Side-Chain Replacements in a Nanobody Against a Gamma-Butyrobetaine Hydroxylase-Like Domain

A tryptophan presents its broad indole ring from one strand of the site considered here, with aliphatic and acidic residues on the neighboring strands and loops. The target is a gamma-butyrobetaine hydroxylase-like N-terminal domain-containing protein from Opitutae, possibly just one domain of it, and the binder is a nanobody. All structures here are models, so every effect on binding is a prediction rather than a measurement.

Target sequence: MKTYAEPRPLGSSEFVPIRFVRYLDEEDVFEVEFDTRETYRVMHEAIRRANGLTGRAEVDSVWIDAELHAGFLVRYRDGEWADCAWDFVRESPGA

Starting nanobody: QVQLVESGGGLVQAGGSLRLSCAASGLTSSIASMGWFRQAPGKEREFVAAISRGGSTYYADSVKGRFTISRDNSKNTQYLQMNSLKPEDTAVYYCAAALPSPDPGKGFDTYWGQGTQVTVSS

Modelled complex:
Amino acid sequence: MKTYAEPRPLGSSEFVPIRFVRYLDEEDVFEVEFDTRETYRVMHEAIRRANGLTGRAEVDSVWIDAELHAGFLVRYRDGEWADCAWDFVRESPGA
Amino acid sequence: QVQLVESGGGLVQAGGSLRLSCAASGLTSSIASMGWFRQAPGKEREFVAAISRGGSTYYADSVKGRFTISRDNSKNTQYLQMNSLKPEDTAVYYCAAALPSPDPGKGFDTYWGQGTQVTVSS
């Protein structure tokens, strides 16, 4: 069953919680599923750029914001980290 | 040792404005995201607004267009400008901050302030 509502523009302030995130290492992208069950793909380079990261350390792990699922954390094997907010995901070009 | 201290709450007439502040201290890393939640008596705590380290903002529908969140990373402080206040905005407002956990087997650690009362009278 589909429920239609008026489309909202990407980048809207309407909050949608992230349900889970996984890293797809072959494609170097993050696959993000929201509580709405919609899925998005975020290019790792977009996340690096937004965080000012110039290194190419390997991804170690990915973590959802524990309280709101509002964003996620990428930990790297060299001890660095990056964050990615829920609306950045929804505004990013598809992978 | 991370502490979040809210200020700026109080009593205000409907249609008025308040500016909440939340200052963080005792930090061992950059703050990833900060935000505000509120809880009215007998209701569940609800999300109000949040801001990422890079400045991306998001709001609950009930406050959009009336509230503005901002942060000053050099002071580890964030602000919630609340305009056009309504009696329905009456609640205890809590500041929150998410930091990368020092335990590499975990993601975020979330810290909370003690809350500041906002009361909007008719």

Residues are numbered sequentially along each chain, without an antibody numbering scheme. The nanobody meets the target through its three variable loops, CDR1, CDR2 and CDR3, and part of its framework. Each step makes one replacement in the running best, which at first is the starting nanobody.

Step 1. Phe108 to Asp alters CDR3, where the phenyl ring rests against the target's Ile64, Asp65, Phe72 and Leu73. Under this replacement, predicted affinity drops sharply. The variant finds no reliable binding position. The likely cause is that a carboxylate is poorly solvated among nonpolar side chains and is repelled by Asp65.

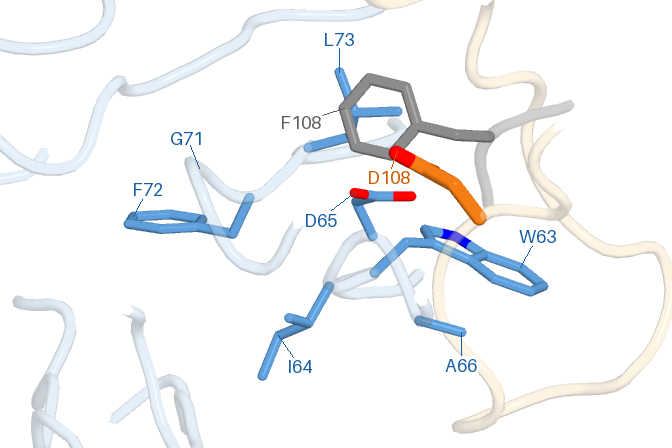
Phe108 to Asp near the target's Ile64, Asp65, Phe72 and Leu73, with the old side chain gray, the new one orange and target residues blue. Dashes in these pictures mark polar contacts in a single prediction; only those that persist from model to model count as bonds in the text.

Step 2. Ala32 to Arg enlarges a CDR1 residue whose methyl group lies against the target's Trp81. The replacement may leave the binder far less potent than the running best. No dependable complex emerges, which suggests that the space beside the indole is too tight for a long, charged side chain.

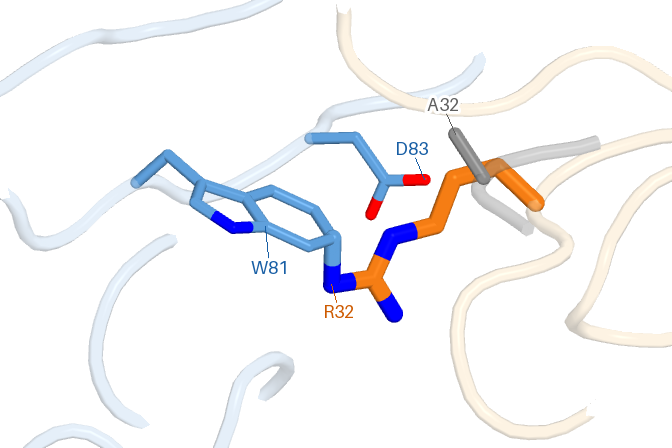
Ala32 to Arg, with the target's Trp81 and Asp83.

Step 3. Phe108 to Lys puts a positive charge in place of the ring that contacts the target's Ile64, Asp65, Phe72 and Leu73. In essence, this pushes predicted binding steeply downward. The model cannot place the variant with any certainty. Since both charges fare badly, the cost probably lies in burying a charge on this largely nonpolar patch.

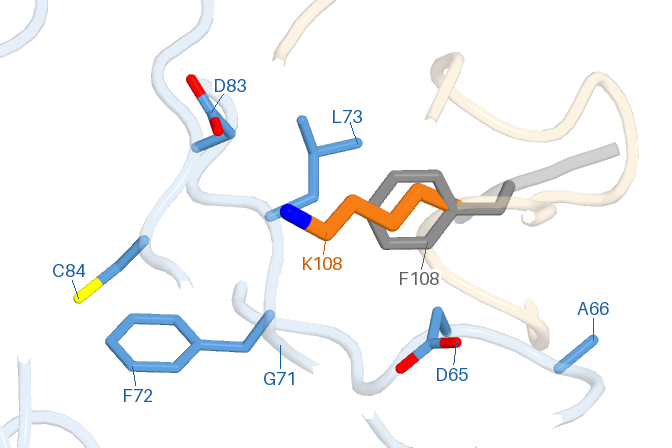
Phe108 to Lys, with the target's Asp65, Phe72, Leu73 and Asp83.

Step 4. Gly107 to Gln adds a side chain to a CDR3 residue whose backbone hydrogen-bonds to the target's Arg75. Think of it as a major downgrade to predicted binding. The variant has no settled orientation on the target. Glycine permits close approach and unusual backbone angles, and the loop may need either property here.

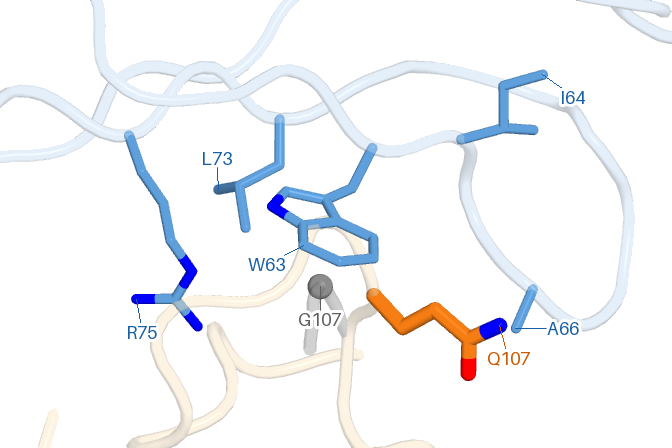
Gly107 to Gln, laid onto the earlier design's pose, with the target's Trp63, Ile64, Leu73 and Arg75.

Step 5. Ala98 to Tyr introduces a ring at a CDR3 position that only grazes the target's Asp65. The net result is poorer predicted binding. Tyrosine reaches the target's Glu67, but the binder's Pro100 loses contact with the target's Leu73, and its Phe108 with the target's Phe72. The added bulk seems to gain a peripheral contact at the expense of more valuable nonpolar packing.

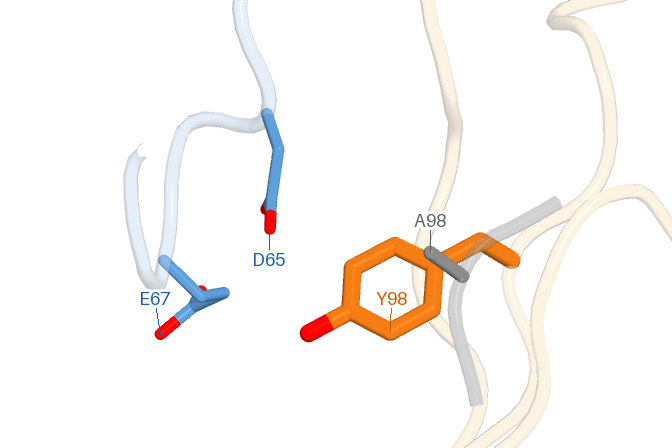
Ala98 to Tyr, with the target's Asp65 and Glu67.

Step 6. Arg53 to Ile changes a CDR2 residue that hydrogen-bonds to the target's Asn51 and lies against its Trp81. The calculations indicate that this strongly disfavors complex formation. They yield no trustworthy arrangement of the two proteins. Isoleucine is shorter and has no side-chain hydrogen-bond donor, so it presumably cannot fill both of arginine's roles.

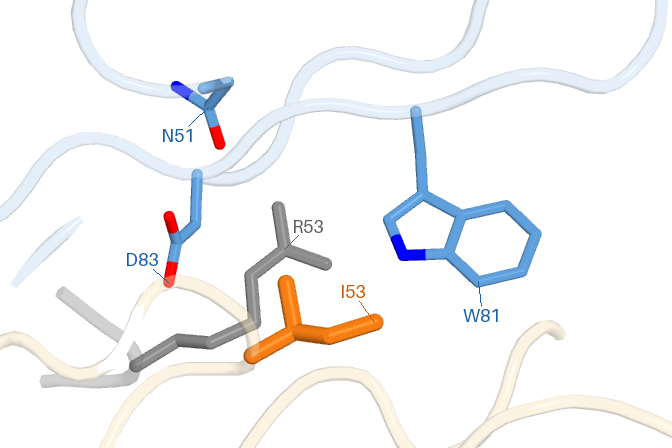
Arg53 to Ile, with the target's Asn51, Trp81 and Asp83.

Step 7. Ser33 to Phe enlarges a CDR1 residue that makes only glancing contact with the target's Asp65. With this replacement, predicted affinity goes up. The ring lies against the target's Asp65, Ala70, Gly71, Asp83 and Ala85. Glycine and alanine tend to leave shallow hollows in a surface, and the ring probably fills one that serine left empty. Phe33 is carried forward.

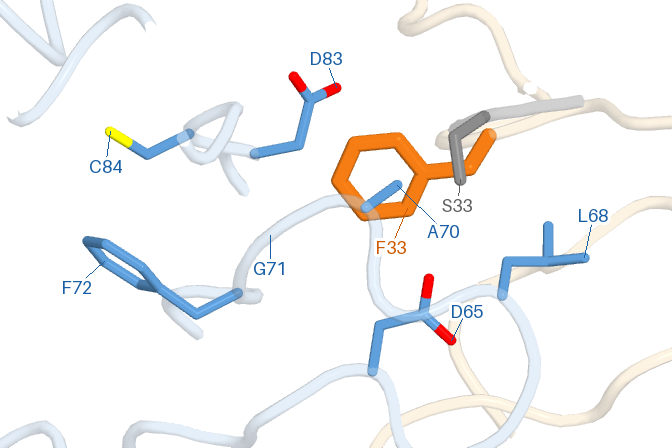
Ser33 to Phe, with the target's Asp65, Ala70, Gly71 and Asp83.

Step 8. Thr110 to Asp places an acid at a CDR3 position that touches the target's Glu67. The variant is expected to bind much less potently than the running best. Its place on the target becomes uncertain. Repulsion between neighboring carboxylates is the simplest explanation.

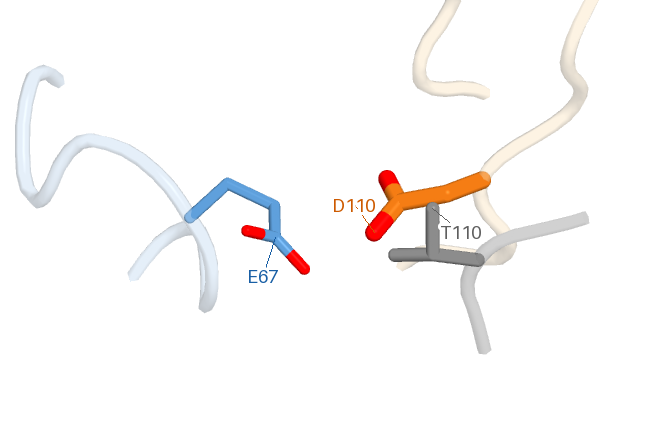
Thr110 to Asp, with the target's Glu67.

Step 9. Ala32 to Glu replaces a methyl group that now touches both Trp81 and Asp83 of the target. This drives modelled binding far downward. No convincing complex forms. Repulsion from Asp83 may contribute, but arginine also fares badly here, so lack of room is the likelier common cause.

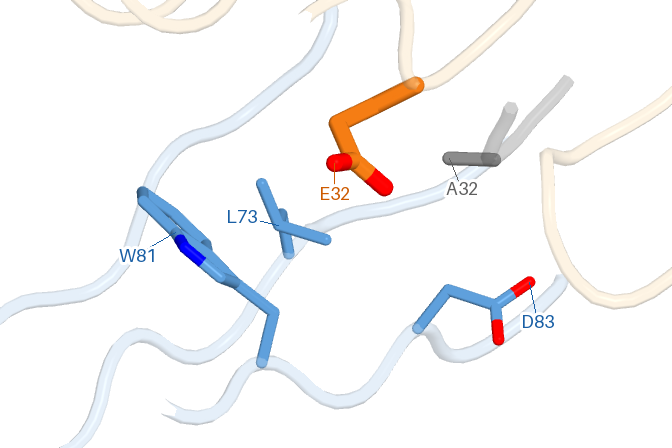
Ala32 to Glu, with the target's Leu73, Trp81 and Asp83.

Step 10. Arg53 to Tyr exchanges a side chain that, in the running best, forms a salt bridge with the target's Asp83 as well as contacting its Asn51 and Trp81. Count this as a severe downgrade to predicted binding. The variant's position is left unresolved. Tyrosine can stack and donate a hydrogen bond, but like isoleucine it lacks the charge and flexible reach that this spot appears to need.

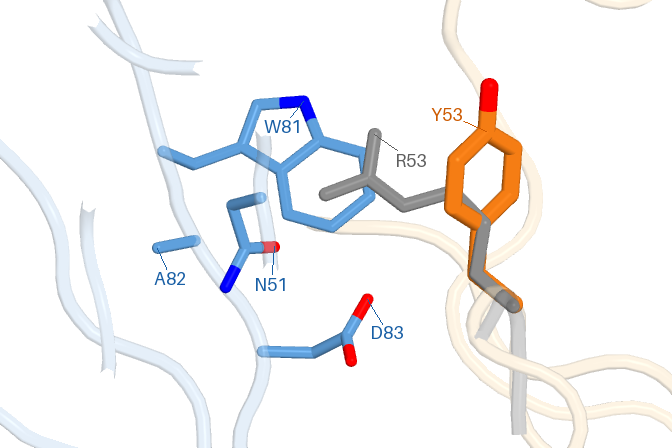
Arg53 to Tyr, laid onto the earlier design's pose, with the target's Asn51, Trp81 and Asp83.

Step 11. Gly107 to Leu sets a nonpolar side chain where the backbone bonds to the target's Arg75. The upshot is much poorer predicted binding. The model again offers no reliable placement. Polar glutamine and nonpolar leucine behave alike, which points to size or backbone geometry as the constraint.

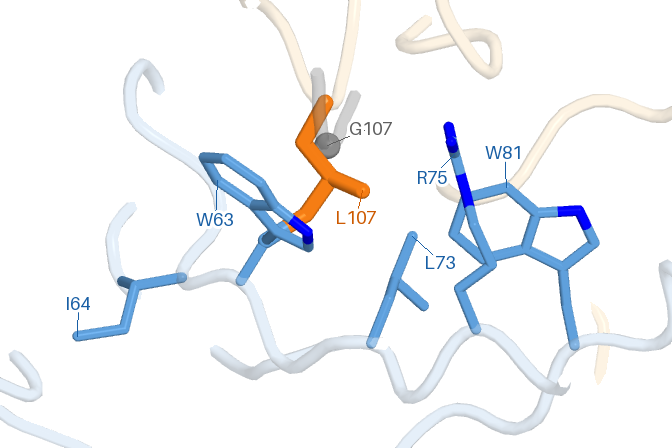
Gly107 to Leu, with the target's Trp63, Ile64, Leu73 and Arg75.

Step 12. Tyr58 to Arg changes a CDR2 residue that contacts the target's Phe15, Ala70 and Trp86 and hydrogen-bonds to the backbone of its Leu68 and Ala70. By calculation, the replacement favors complex formation. Arginine keeps the contacts with Phe15 and Trp86 and bonds instead to the backbone of the target's His69. A guanidinium group suits both aromatic rings and backbone carbonyls, and its charge may help on this acidic target, though the contacts alone do not explain the gain. Arg58 joins Phe33 in the running best.

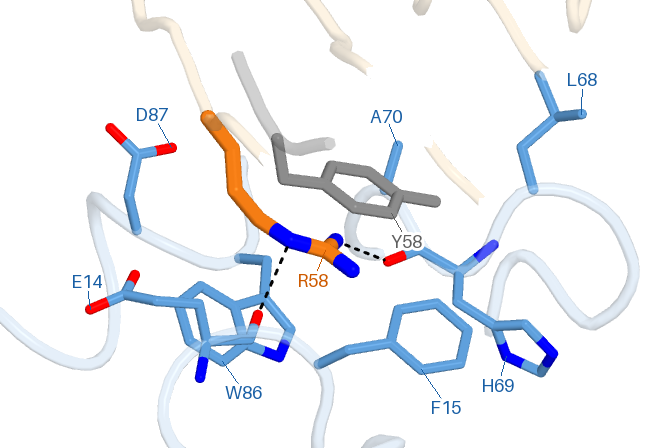
Tyr58 to Arg, with the target's Phe15, Leu68, His69, Ala70 and Trp86.

Step 13. Phe108 to Thr substitutes a small, branched side chain for the ring that meets the target's Ile64, Asp65, Phe72 and Leu73. Predicted affinity holds roughly steady. Threonine gives up that packing but hydrogen-bonds to Asp65, while the binder's Ala50 and Arg58 gain contacts with the target's Leu68 and His69, respectively. These gains plausibly offset the loss, so an uncharged residue here need not be aromatic. The running best keeps Phe108.

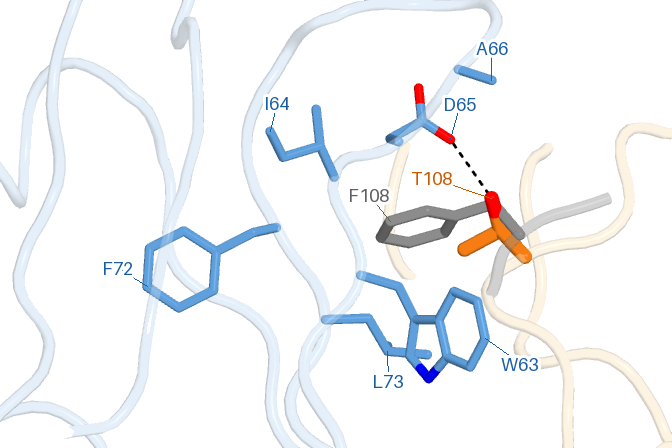
Phe108 to Thr, with the target's Ile64, Asp65, Phe72 and Leu73.

Step 14. Gly105 to Ser adds a small side chain to a CDR3 residue that just brushes the target's Trp63. The variant is predicted to be about as potent as the running best. Serine brushes Trp63 just as lightly, suggesting that there is room for it but little to gain. Gly105 stays.

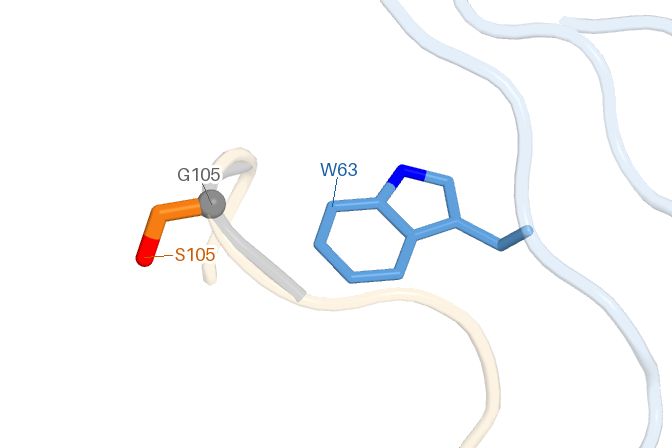
Gly105 to Ser, with the target's Trp63.

Step 15. Ile31 to Arg alters a CDR1 residue in marginal contact with the target's Trp81. This sends predicted binding sharply downward. Arginine does form a salt bridge with the target's Glu80, so the contacts do not account for the loss. Perhaps isoleucine helps hold CDR1 in shape, a role for which an exposed ion pair would not compensate.

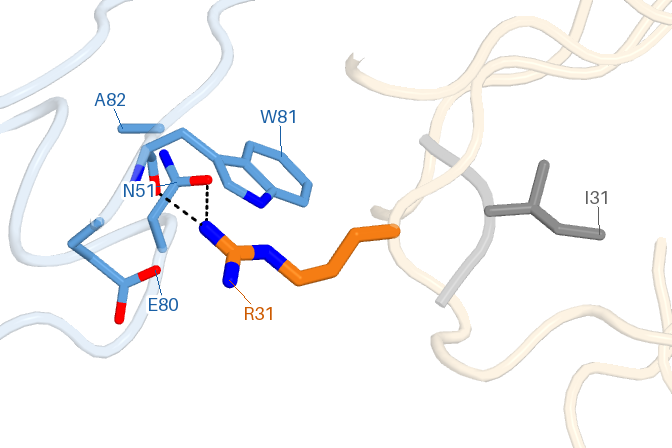
Ile31 to Arg, with the old binder laid onto the new pose, showing the target's Glu80 and Trp81.

Step 16. Phe33 to Leu puts an aliphatic group in place of the ring covering the target's Asp65, Ala70, Gly71 and Asp83. Regard it as a large downgrade to modelled binding. Leucine touches only the target's Asp65 and Leu68, and the binder's Phe108 loses contact with the target's Ile64 and Phe72. Like serine, leucine apparently lacks the breadth to cover the hollow, so nonpolar character alone is not enough.

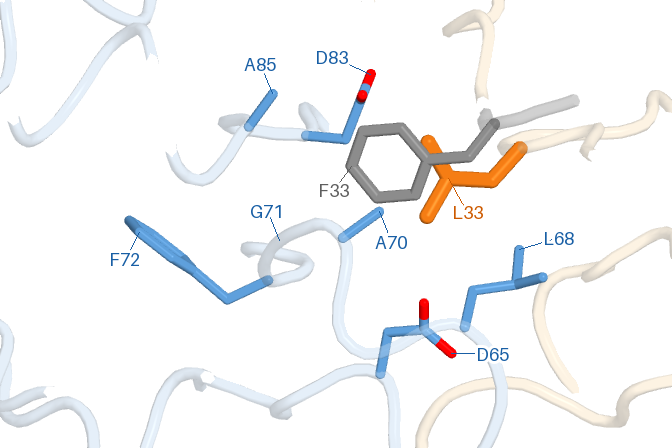
Phe33 to Leu, with the target's Asp65, Leu68, Ala70, Gly71 and Asp83.

Step 17. Gly107 to Tyr brings an aromatic ring to the residue whose backbone bonds to the target's Arg75. On balance, predicted binding is far poorer. The nanobody shifts, with tyrosine only skimming the target's Trp63 and Ile64 and the binder's Phe108 gaining contact with Trp63. The binder's Arg53 loses its bonds to the target's Asn51 and Asp83, and its Ser101 no longer bonds to Arg75. Bulk at this position seems to disturb even distant contacts, consistent with the results for glutamine and leucine.

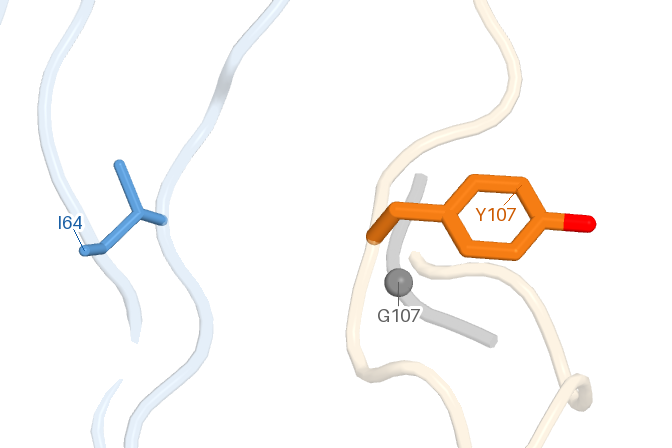
Gly107 to Tyr, with the old binder laid onto the new pose, showing the target's Ile64.

Step 18. Gly54 to Ala adds a methyl group to a CDR2 residue with no lasting contact with the target. The calculations indicate an essentially neutral effect on complex formation. The methyl group only just reaches the target's Ala50, probably burying too little surface to matter. Gly54 is retained.

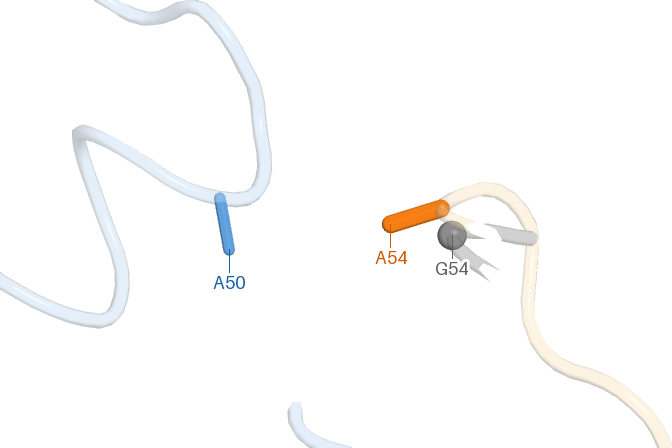
Gly54 to Ala, with the target's Ala50.

Step 19. Phe108 to Ile substitutes a branched aliphatic group for the ring against the target's Ile64, Asp65, Phe72 and Leu73. Under this replacement, predicted affinity rises. Isoleucine contacts the target's Trp63, Asp65 and Leu73, and the binder's Phe33 now reaches the target's Phe72. As with threonine, the binder's Ala50 and Arg58 gain contacts with the target's Leu68 and His69. A smaller, uncharged residue may let the interface settle more closely, and isoleucine preserves nonpolar packing that threonine gives up. Ile108 is carried forward.

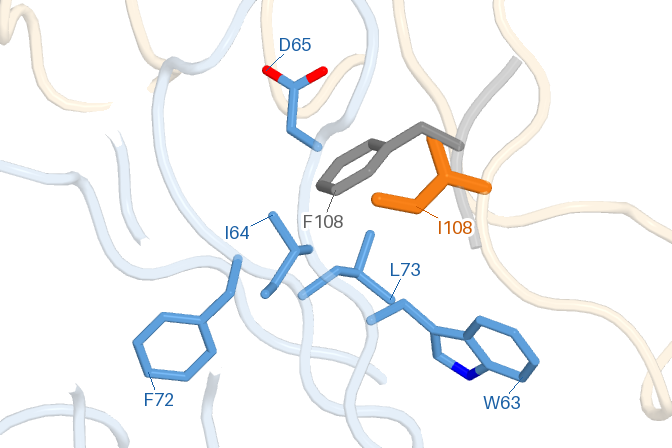
Phe108 to Ile, with the target's Trp63, Asp65, Phe72 and Leu73.

The best design overall combines Ser33 to Phe, Tyr58 to Arg and Phe108 to Ile. It is predicted to bind far better than the starting nanobody, and its modelled interface is well defined.

Final nanobody: QVQLVESGGGLVQAGGSLRLSCAASGLTSSIAFMGWFRQAPGKEREFVAAISRGGSTRYADSVKGRFTISRDNSKNTQYLQMNSLKPEDTAVYYCAAALPSPDPGKGIDTYWGQGTQVTVSS

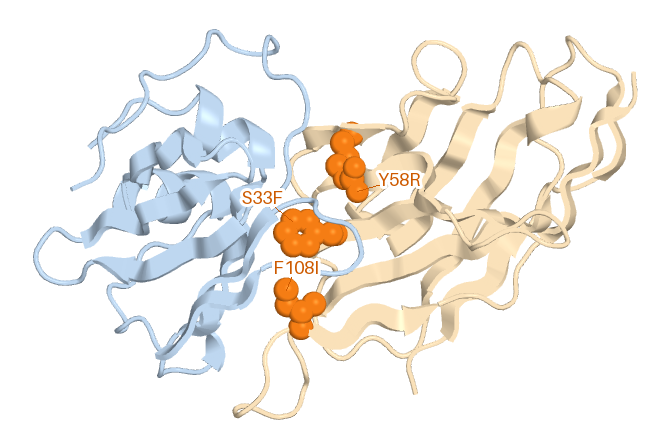
The whole final complex, with the target pale blue, the binder pale orange and side chains that differ from the start as orange spheres.

For this target, the predictions favor a closely fitted center flanked by arginines. Binder position 33 does best with a broad aromatic ring over the target's Ala70 and Gly71. Position 108 prefers a compact, nonpolar side chain beside the target's Trp63 and Leu73, at least once Phe33 and Arg58 are present. Arginine is favored at 53, where it links the target's Asn51, Trp81 and Asp83, and at 58, against the target's Phe15, His69 and Trp86.

The models also favor keeping the binder's Ala32 and Ala98 small, retaining its Ile31, and leaving glycine at 107, where the backbone joins those of Ser101 and Lys106 in bonding to the target's Arg75. Small additions at binder positions 54 and 105 make little predicted difference. The changes to avoid are a charge of either sign at 32 or 108, an acid at 110 facing the target's Glu67, and bulk that wins an outlying contact while loosening the center.